Antibody mutations at an acidic surface of a cyclophilin-like protein

The antibody covered a patch of helices, short strands and loops on peptidyl-prolyl cis-trans isomerase-like 4 from Sphingobacteriaceae, where acidic side chains lay among hydrophobic ones. Every structure and outcome here was computed, and none was measured in an assay.

Target sequence: MTKLFVVGFPRDMDKTELLELFSLHGLVDLVTVVTDKETDVSLGYGFIHMNDEAGARRAIAALDGAEIDDRKISVRVADNKNAPVAPTPPPVKKKRPRRTF

Starting antibody: VH: QVQLVQSGGEVKKPGASVKVSCKASGYNANIRNISWVRQAPGQGLEWMGWIVRPTGATKYAQKVQGRVSMTIDTHTSTANMELRSLRSDDTAVYYCAKNTLHPLDGLIIFSISVWGQGTTVTVSS VL: DVVMTQSPLSLPVTLGQPASISCRSSQSLVDSHGKTYLSWFQQRPGQSPRRLIYKLSRRSSGVPDRFSGSGSGTDFTLKISRVEAEDVGVYYCMQSIQETNTFGGGTKVEIK

This is the structural model for those sequences.
Amino acid sequence: MTKLFVVGFPRDMDKTELLELFSLHGLVDLVTVVTDKETDVSLGYGFIHMNDEAGARRAIAALDGAEIDDRKISVRVADNKNAPVAPTPPPVKKKRPRRTF
Amino acid sequence: QVQLVQSGGEVKKPGASVKVSCKASGYNANIRNISWVRQAPGQGLEWMGWIVRPTGATKYAQKVQGRVSMTIDTHTSTANMELRSLRSDDTAVYYCAKNTLHPLDGLIIFSISVWGQGTTVTVSS
Amino acid sequence: DVVMTQSPLSLPVTLGQPASISCRSSQSLVDSHGKTYLSWFQQRPGQSPRRLIYKLSRRSSGVPDRFSGSGSGTDFTLKISRVEAEDVGVYYCMQSIQETNTFGGGTKVEIK
């Protein structure tokens, strides 16, 4: 299992959409979207647990630096010691071919 | 802001090929996903296809399938579209455009956001 | 492919008056999450297109608030609340619900 840290995705993108996106690259074990405690609104970052490292590498290659709804996202392996840093708020927010992305 | 600057206009004979270049510059200039759209004189916009990095995957409009090739060179932040076996009805302004990705039901869909200035390609005998 | 149909083809407008452009799709542009994948582009005379609206109703950065998008599954409207001289040009809708994109035929806005 490889845990990915994903930052910068649109605030209206939910767990299911992230699951669909990352599942194109490998088997996904778990998706977590970090939300504001009071409002339950997405903070635009979260974690994707990929079943294996190969899938994780494919996901990073495909998605790191991609733009979703005019938002550039980052995808990297999560470090056990790193707490996620809250992303920059969006300003006052991307299909690849099937099986090839 | 990203700017897309295209190569200059070209005049070609039927049966020739043309290569239109599209270079990203400005903040966050790294090219990942590019769409190509053309516009014949006095006509509307016609989607031609897209290319995505890092896989190099492409999707082409059926009308140009088999005659078109799209590439991205990340070292130069340059996208290229080559159209072969030119015909008079390929006379058009060719635009590159930056894609925005959105996930959809296990697919990745591209939407067009920022456009280049256009490149006029004239095919005449 | 999804067919996009615009009306009217030509829209003469009076400065300061509202204008409305219609777009219809041959199938729904709504995904399984309730999001609508319709965009509007403006092409001023002699210029490249620019995006006005994406995901049905979201204005791109720098687009005046007199532009608004609305609609339902297959029927969409771009409204200009108060037409200005700089709004002359051709307006296109575009679907992005499929791996391909298709544009409407365009609506030419011109001052009476």
């Amino acid at each position: 299992m490889t845990k990915l840290f994903v930052v910068g995705f649109p605030r209206d993108m939910d767990k299911t959409e992230l699951l669909e996106l990352f599942s194109l690259h490998g088997l996904v074990d778990l998706v977590t979207v970090v939300t504001d405690k009071e409002t339950d609104v997405s903070l635009g970052y979260g974690f994707i647990h990929m079943n294996d490292e190969a899938g994780a590498r494919r996901a990073i290659a495909a998605l790191d630096g991609a733009e979703i709804d005019d938002r550039k996202i980052s995808v990297r392996v999560a470090d056990n010691k790193n707490a996620p840093v809250a992303p920059t708020p969006p300003p006052v927010k991307k299909k690849r071919p099937r099986r090839t992305f | 802001q990203v700017q897309l600057v295209q190569s200059g206009g070209e005049v070609k004979k039927p049966g020739a090929s043309v290569k239109v270049s599209c270079k990203a510059s400005g903040y966050n200039a790294n090219i990942r996903n590019i769409s190509w759209v053309r516009q014949a004189p006095g006509q509307g916009l016609e989607w031609m296809g897209w290319i995505v990095r890092p896989t190099g995957a492409t999707k082409y409009a059926q009308k140009v399938q088999g005659r078109v090739s799209m590439t991205i060179d990340t070292h130069t932040s340059t996208a290229n579209m080559e159209l072969r076996s030119l015909r008079s009805d390929d006379t058009a302004v060719y635009y590159c455009a930056k894609n925005t990705l959105h996930p959809l039901d296990g697919l990745i869909i591209f939407s067009i956001s920022v456009w280049g200035q256009g490149t006029t390609v004239t095919v005449s005998s | 492919d999804v067919v996009m149909t615009q009306s009217p083809l030509s829209l003469p407008v009076t400065l300061g008056q509202p204008a409305s452009i219609s777009c219809r799709s041959s199938q729904s542009l709504v995904d399984s999450h309730g999001k609508t994948y319709l965009s509007w582009f403006q092409q001023r005379p002699g210029q490249s297109p620019r995006r006005l609206i994406y995901k049905l109703s979201r204005r791109s950065s720098g687009v005046p608030d007199r532009f608004s998008g609305s609609g339902s599954g297959t029927d969409f409207t771009l409204k200009i609340s108060r037409v200005e001289a700089e709004d002359v040009g051709v307006y296109y809708c575009m679907q992005s619900i499929q791996e391909t994109n298709t544009f409407g035929g365009g609506t030419k806005v011109e001052i009476k």

Numbering runs sequentially along each chain, without an antibody scheme. Each trial was compared with the template, the best design up to that point.

The first trial changed heavy-chain threonine 100 to tyrosine and proline 103 to methionine, and was predicted to diminish binding greatly. These CDR-H3 residues had rested against target Asp69 and Met13, respectively. The variant could not be docked reliably, perhaps because the larger side chains crowded the interface.

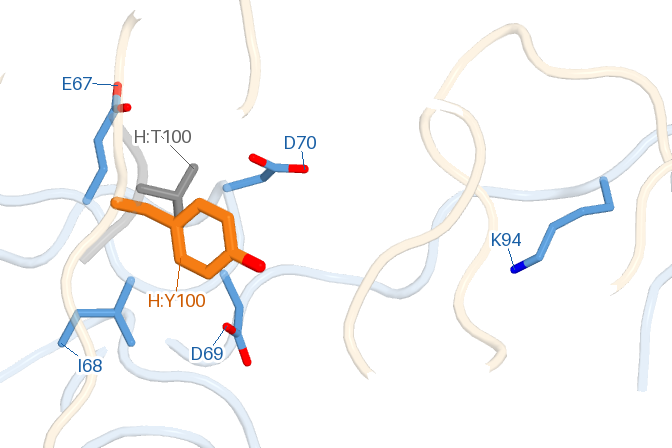
Heavy-chain threonine 100 to tyrosine near target Glu67, Ile68 and Asp69, with the old side chain gray, the new one orange and the target blue. Dashes in these pictures mark polar contacts in a single prediction; the description keeps to bonds found in a majority of the models.

With heavy-chain leucine 101 to isoleucine and aspartate 105 to asparagine, the modelled interface improved. Position 101 kept its backbone hydrogen bond with target Glu67 and its packing on Ile68, but let go of Asp69, Lys94 and Phe101 as the antibody shifted. Asp105 had hydrogen-bonded to target Glu20 through its backbone while placing a negative charge beside it, whereas Asn105 made no lasting contact. Relief of that repulsion may have helped, though neither mutation was tested alone. Both entered the template.

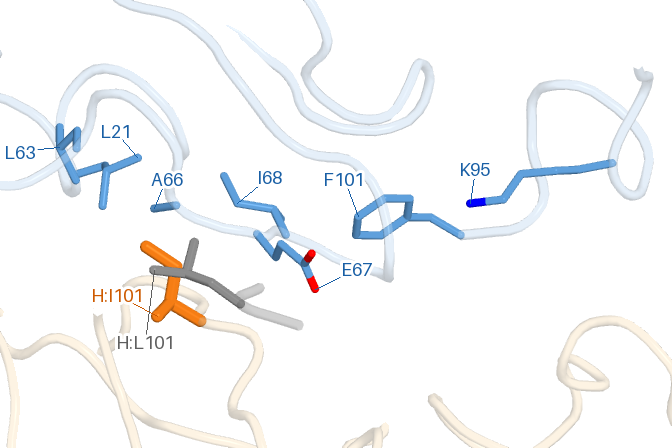
Heavy-chain leucine 101 to isoleucine, with target Ala66, Glu67 and Ile68.

Heavy-chain lysine 98 to asparagine, together with isoleucine 108 to lysine, was expected to hurt badly. Lys98 had formed a salt bridge with target Glu67, and Ile108 had packed against target Leu21 and Leu24. No dependable binding mode emerged. Either losing the ion pair or bringing charge to the leucines could have been responsible.

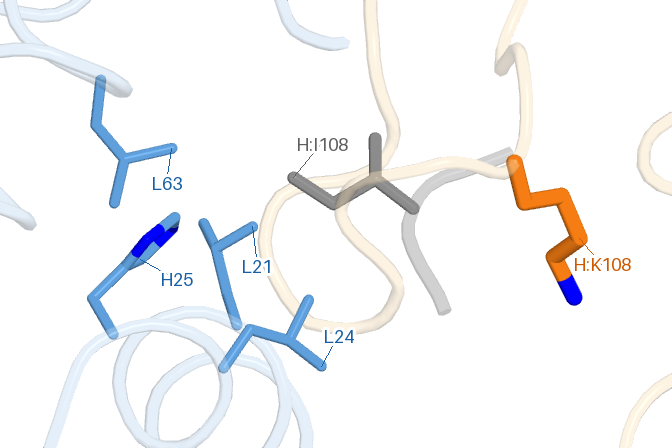
Heavy-chain isoleucine 108 to lysine, overlaid on the template's pose, with target Leu21 and Leu24.

A variant carrying heavy-chain proline 103 to leucine and light-chain tyrosine 54 to phenylalanine was predicted to bind more weakly. Leu103 kept proline's contacts with target Glu20 and Leu21 but not Met13 and Glu17. Phe54, in the framework, still lay against target Asp69 and also reached Asp70, with no hydroxyl to offer either. Heavy-chain Arg32 also lost its hydrogen bond to the backbone of target Ala62.

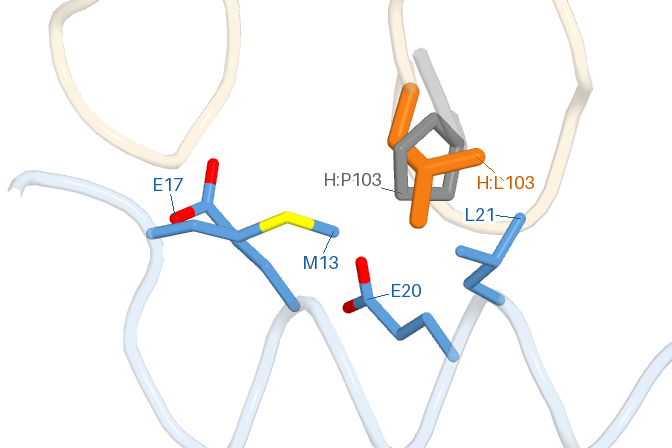
Heavy-chain proline 103 to leucine, with target Met13, Glu17, Glu20 and Leu21.

Next came light-chain tyrosine 54 to isoleucine and arginine 58 to methionine, and the modelled interface deteriorated sharply. Tyr54 had leaned on target Asp69, while Arg58 in CDR-L2 had made salt bridges with Asp12 and Asp69. The variant's placement was uncertain, plausibly because hydrophobic side chains could not compensate those carboxylates.

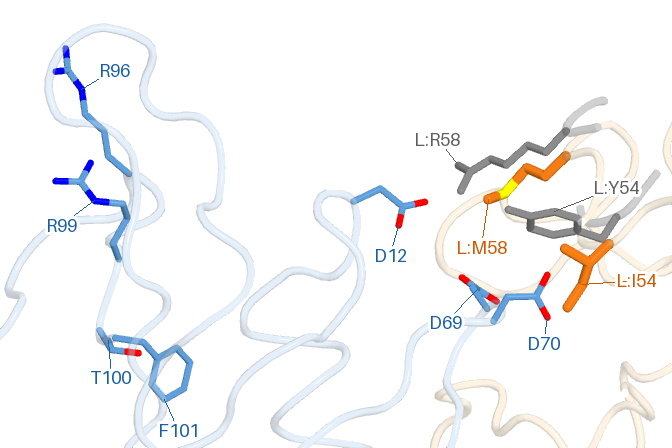
Light-chain arginine 58 to methionine and tyrosine 54 to isoleucine, with target Asp12, Asp69 and Asp70.

Combining heavy-chain leucine 107 to isoleucine with light-chain tyrosine 54 to lysine was expected to hurt. Position 107 lost its faint contact with target Leu24. Lys54 replaced ring packing with salt bridges to target Asp69 and Asp70 and a hydrogen bond to the Asp69 backbone. Heavy-chain Thr100 gained hydrogen bonds to the target backbone but stopped packing on Glu67, and heavy-chain Pro103 left target Glu20. The added polar contacts apparently did not repay the lost packing.

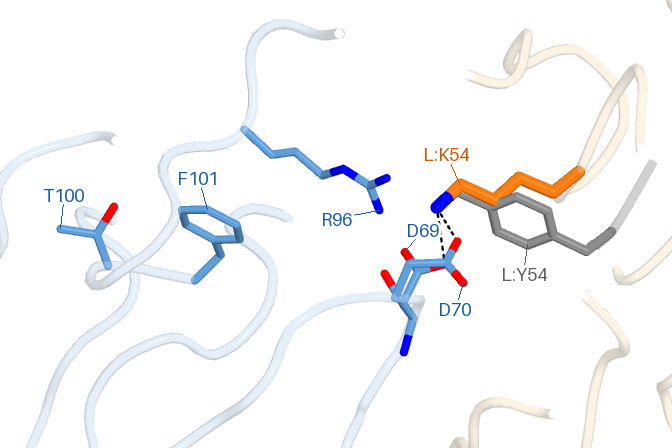
Light-chain tyrosine 54 to lysine, with target Asp69 and Asp70.

Much weaker binding was predicted for heavy-chain threonine 100 to isoleucine with light-chain arginine 59 to lysine. Position 100 moved from target Glu67 to Ile68, while neither residue at 59 engaged the target consistently. Heavy-chain Lys98 and Pro103 lost their packing on target Glu67 and Glu20, respectively, although heavy-chain Asn105 gained a backbone hydrogen bond to Glu20. A wholly nonpolar residue at 100 may have suited its acidic surroundings poorly.

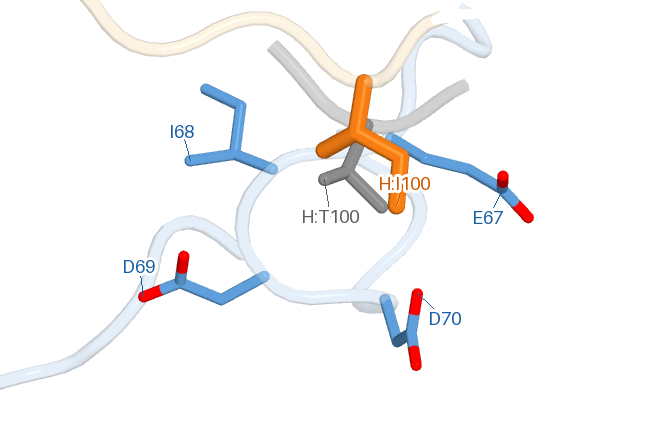
Heavy-chain threonine 100 to isoleucine, with target Glu67, Ile68, Asp69 and Asp70.

Heavy-chain proline 54 to alanine left predicted binding about the same. In CDR-H2, proline had covered target Ala61 and Ala62, and alanine reached only Ala61, suggesting that the Ala62 contact mattered little. The template kept proline.

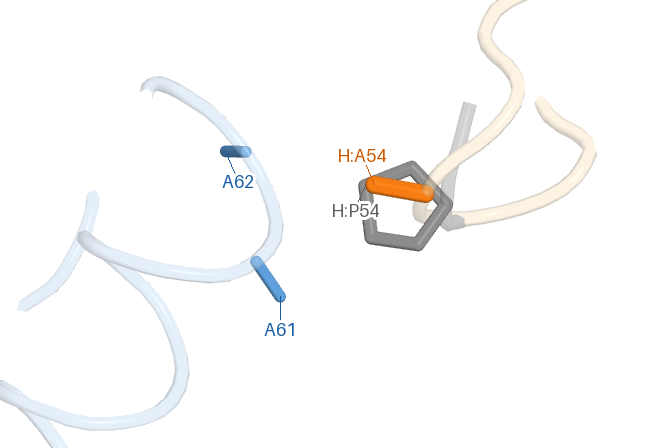
Heavy-chain proline 54 to alanine, with target Ala61 and Ala62.

Pairing heavy-chain glycine 106 to glutamine with light-chain tyrosine 54 to aspartate was predicted to diminish binding severely. Gly106 had only grazed target Leu24, and Tyr54 had packed on target Asp69. No convincing complex was obtained. Aspartate might have repelled Asp69, or glutamine might have strained a loop that relied on glycine's flexibility.

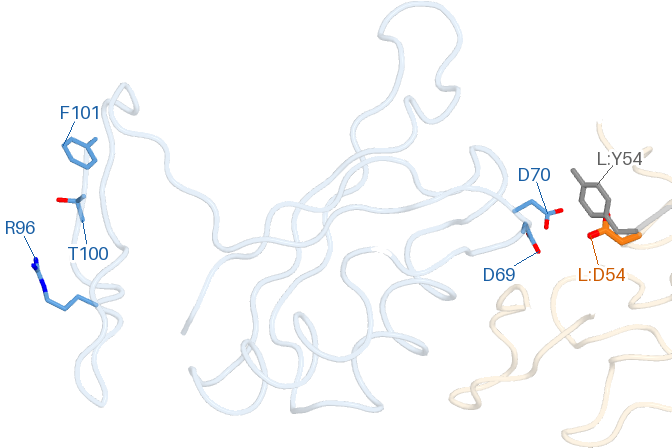
Light-chain tyrosine 54 to aspartate, with target Asp69 and Asp70.

On its own, heavy-chain leucine 104 to asparagine was predicted to boost binding greatly. Leucine had made no stable contact, and asparagine merely brushed target Glu20. Its neighbors Asn105 and Gly106, however, gained backbone hydrogen bonds to Glu20, while Pro103 released target Met13. The benefit was probably indirect, with asparagine favoring a loop shape that presented its backbone to the carboxylate. This variant became the template.

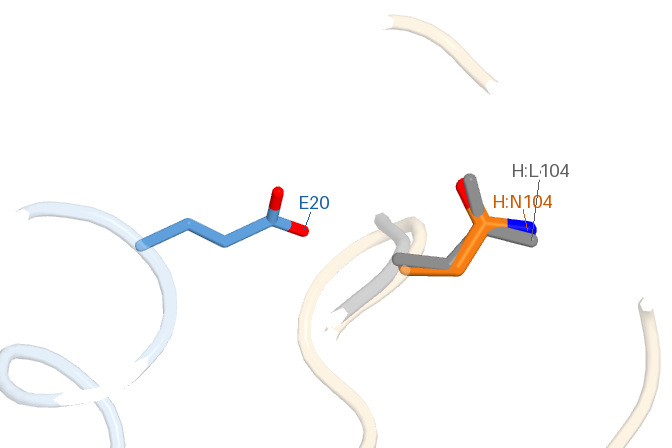
Heavy-chain leucine 104 to asparagine, with target Glu20.

Heavy-chain proline 103 to valine made no appreciable difference to predicted binding. Both residues packed against target Glu20 and Leu21, so a compact hydrophobic side chain seemed sufficient. Proline was retained.

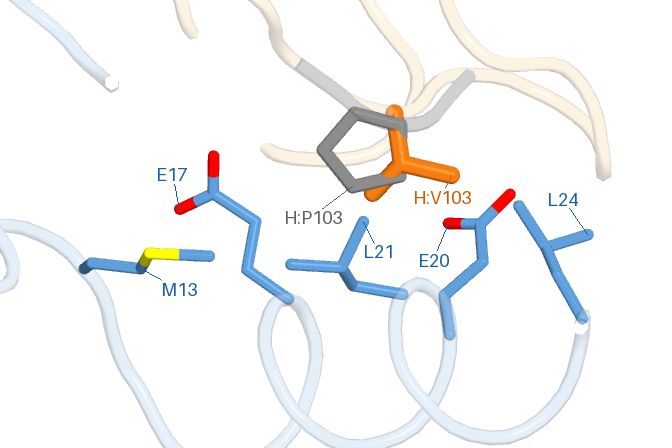
Heavy-chain proline 103 to valine, with target Glu20 and Leu21.

The modelled interface deteriorated markedly with heavy-chain arginine 32 to leucine and light-chain histidine 33 to arginine. In CDR-H1, Arg32 had hydrogen-bonded to the backbone of target Ala61, Ala62 and Asp64, which leucine's side chain could not do. In CDR-L1, His33 had packed on target Thr16 and Glu17 and hydrogen-bonded to Glu20. Arg33 kept Glu17 and formed salt bridges with Asp14 and Glu20, but the antibody moved, and heavy-chain Pro54, Ile101 and Pro103 lost packing. Losing the backbone anchor may have outweighed the new ion pairs.

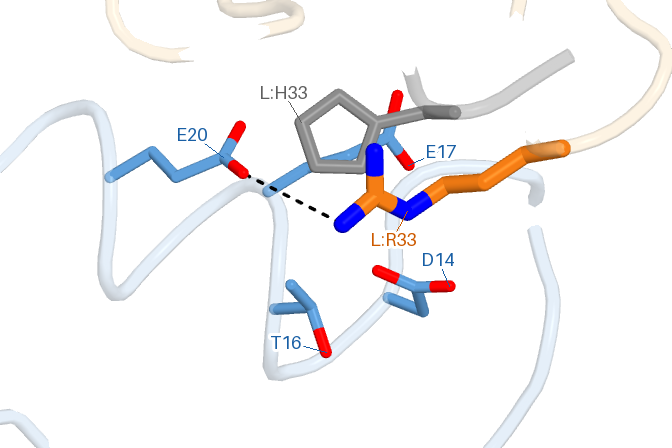
Light-chain histidine 33 to arginine, with target Asp14, Thr16, Glu17 and Glu20.

Heavy-chain threonine 100 to serine, made with light-chain serine 32 to arginine, was expected to help. Ser100 traded packing on target Glu67 for Ile68 and hydrogen-bonded to the side chain and backbone of Asp70. Light-chain Arg32 turned a marginal contact with target Glu20 into a salt bridge. Heavy-chain Asn28 also reached target Lys72, while heavy-chain Ile101 left Ile68 and Gly106 lost its bond to Glu20. Either mutation could have supplied the gain, and both joined the template.

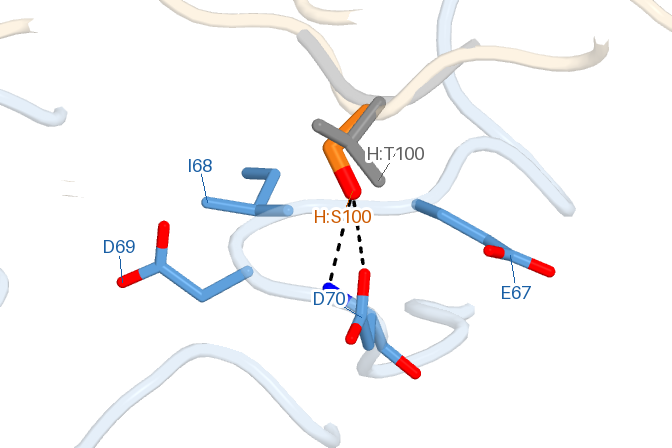
Heavy-chain threonine 100 to serine, with target Glu67, Ile68, Asp69 and Asp70.

With light-chain lysine 55 to glutamate alone, the antibody was predicted to bind far more weakly. Lys55 had formed salt bridges with target Asp12 and Asp69. The variant found no well-defined position, most likely because the charge reversal turned attraction into repulsion.

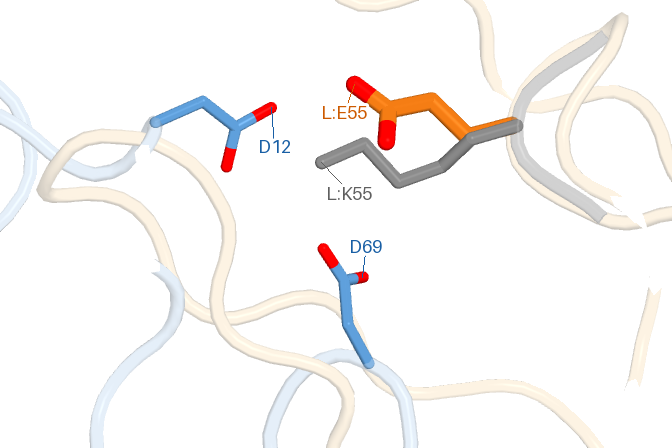
Light-chain lysine 55 to glutamate, overlaid on the template's pose, with target Asp12 and Asp69.

Heavy-chain asparagine 99 to aspartate plus light-chain arginine 32 to tyrosine was expected to hurt substantially. Position 99 lost its light touch on target Glu67, and Tyr32 offered target Glu20 a hydrogen bond in place of a salt bridge. The antibody shifted, and heavy-chain Ser100 lost its bond to the backbone of target Asp70. Both mutations made the antibody more negative, which may have disfavored this acidic surface.

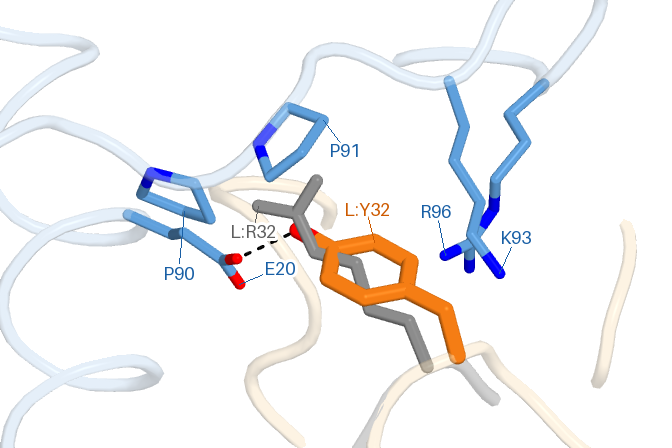
Light-chain arginine 32 to tyrosine near target Glu20, with the template overlaid on the variant's pose.

The best design carried heavy-chain Ser100, Ile101, Asn104 and Asn105 with light-chain Arg32. It was predicted to bind far more tightly than the starting antibody, with a confidently modelled interface.

Final antibody: VH: QVQLVQSGGEVKKPGASVKVSCKASGYNANIRNISWVRQAPGQGLEWMGWIVRPTGATKYAQKVQGRVSMTIDTHTSTANMELRSLRSDDTAVYYCAKNSIHPNNGLIIFSISVWGQGTTVTVSS VL: DVVMTQSPLSLPVTLGQPASISCRSSQSLVDRHGKTYLSWFQQRPGQSPRRLIYKLSRRSSGVPDRFSGSGSGTDFTLKISRVEAEDVGVYYCMQSIQETNTFGGGTKVEIK

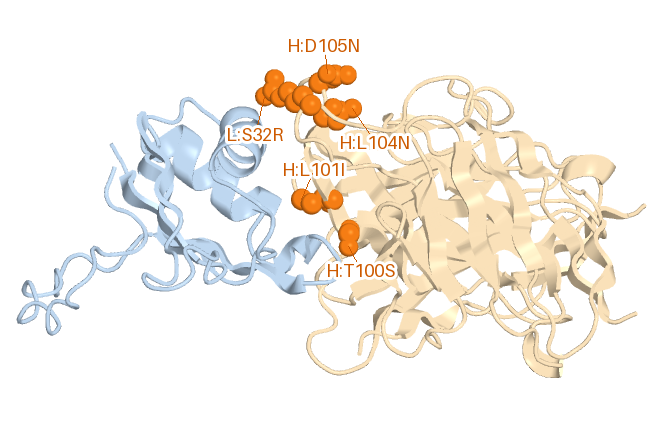
The whole final complex, with the target pale blue, the antibody pale orange and side chains that differ from the start as orange spheres.

Overall, the predictions favored positive charge facing the target's carboxylates. Light-chain Lys55 at Asp12 and Asp69 had the most direct support. Light-chain Arg58 shared those partners, light-chain Lys35 met Asp12 and Glu17, light-chain Arg51 met Asp70, light-chain Arg32 met Glu20, and heavy-chain Lys98 met Glu67. Heavy-chain Arg32 held the target backbone at Ala61 and Asp64.

In the heavy chain, the models favored a small hydroxyl residue at 100, a backbone bond from 101 to target Glu67, proline or valine at 103, asparagine at 104, a neutral residue at 105 and a hydrophobic one at 108 against target Leu24. Light-chain Tyr54 and His33 appeared worth keeping, although their replacements always came with another mutation. The predictions argued against adding acidic residues near this surface, removing its basic partners, placing bulky side chains at heavy-chain 100, or gaining salt bridges at the expense of packing and backbone hydrogen bonds.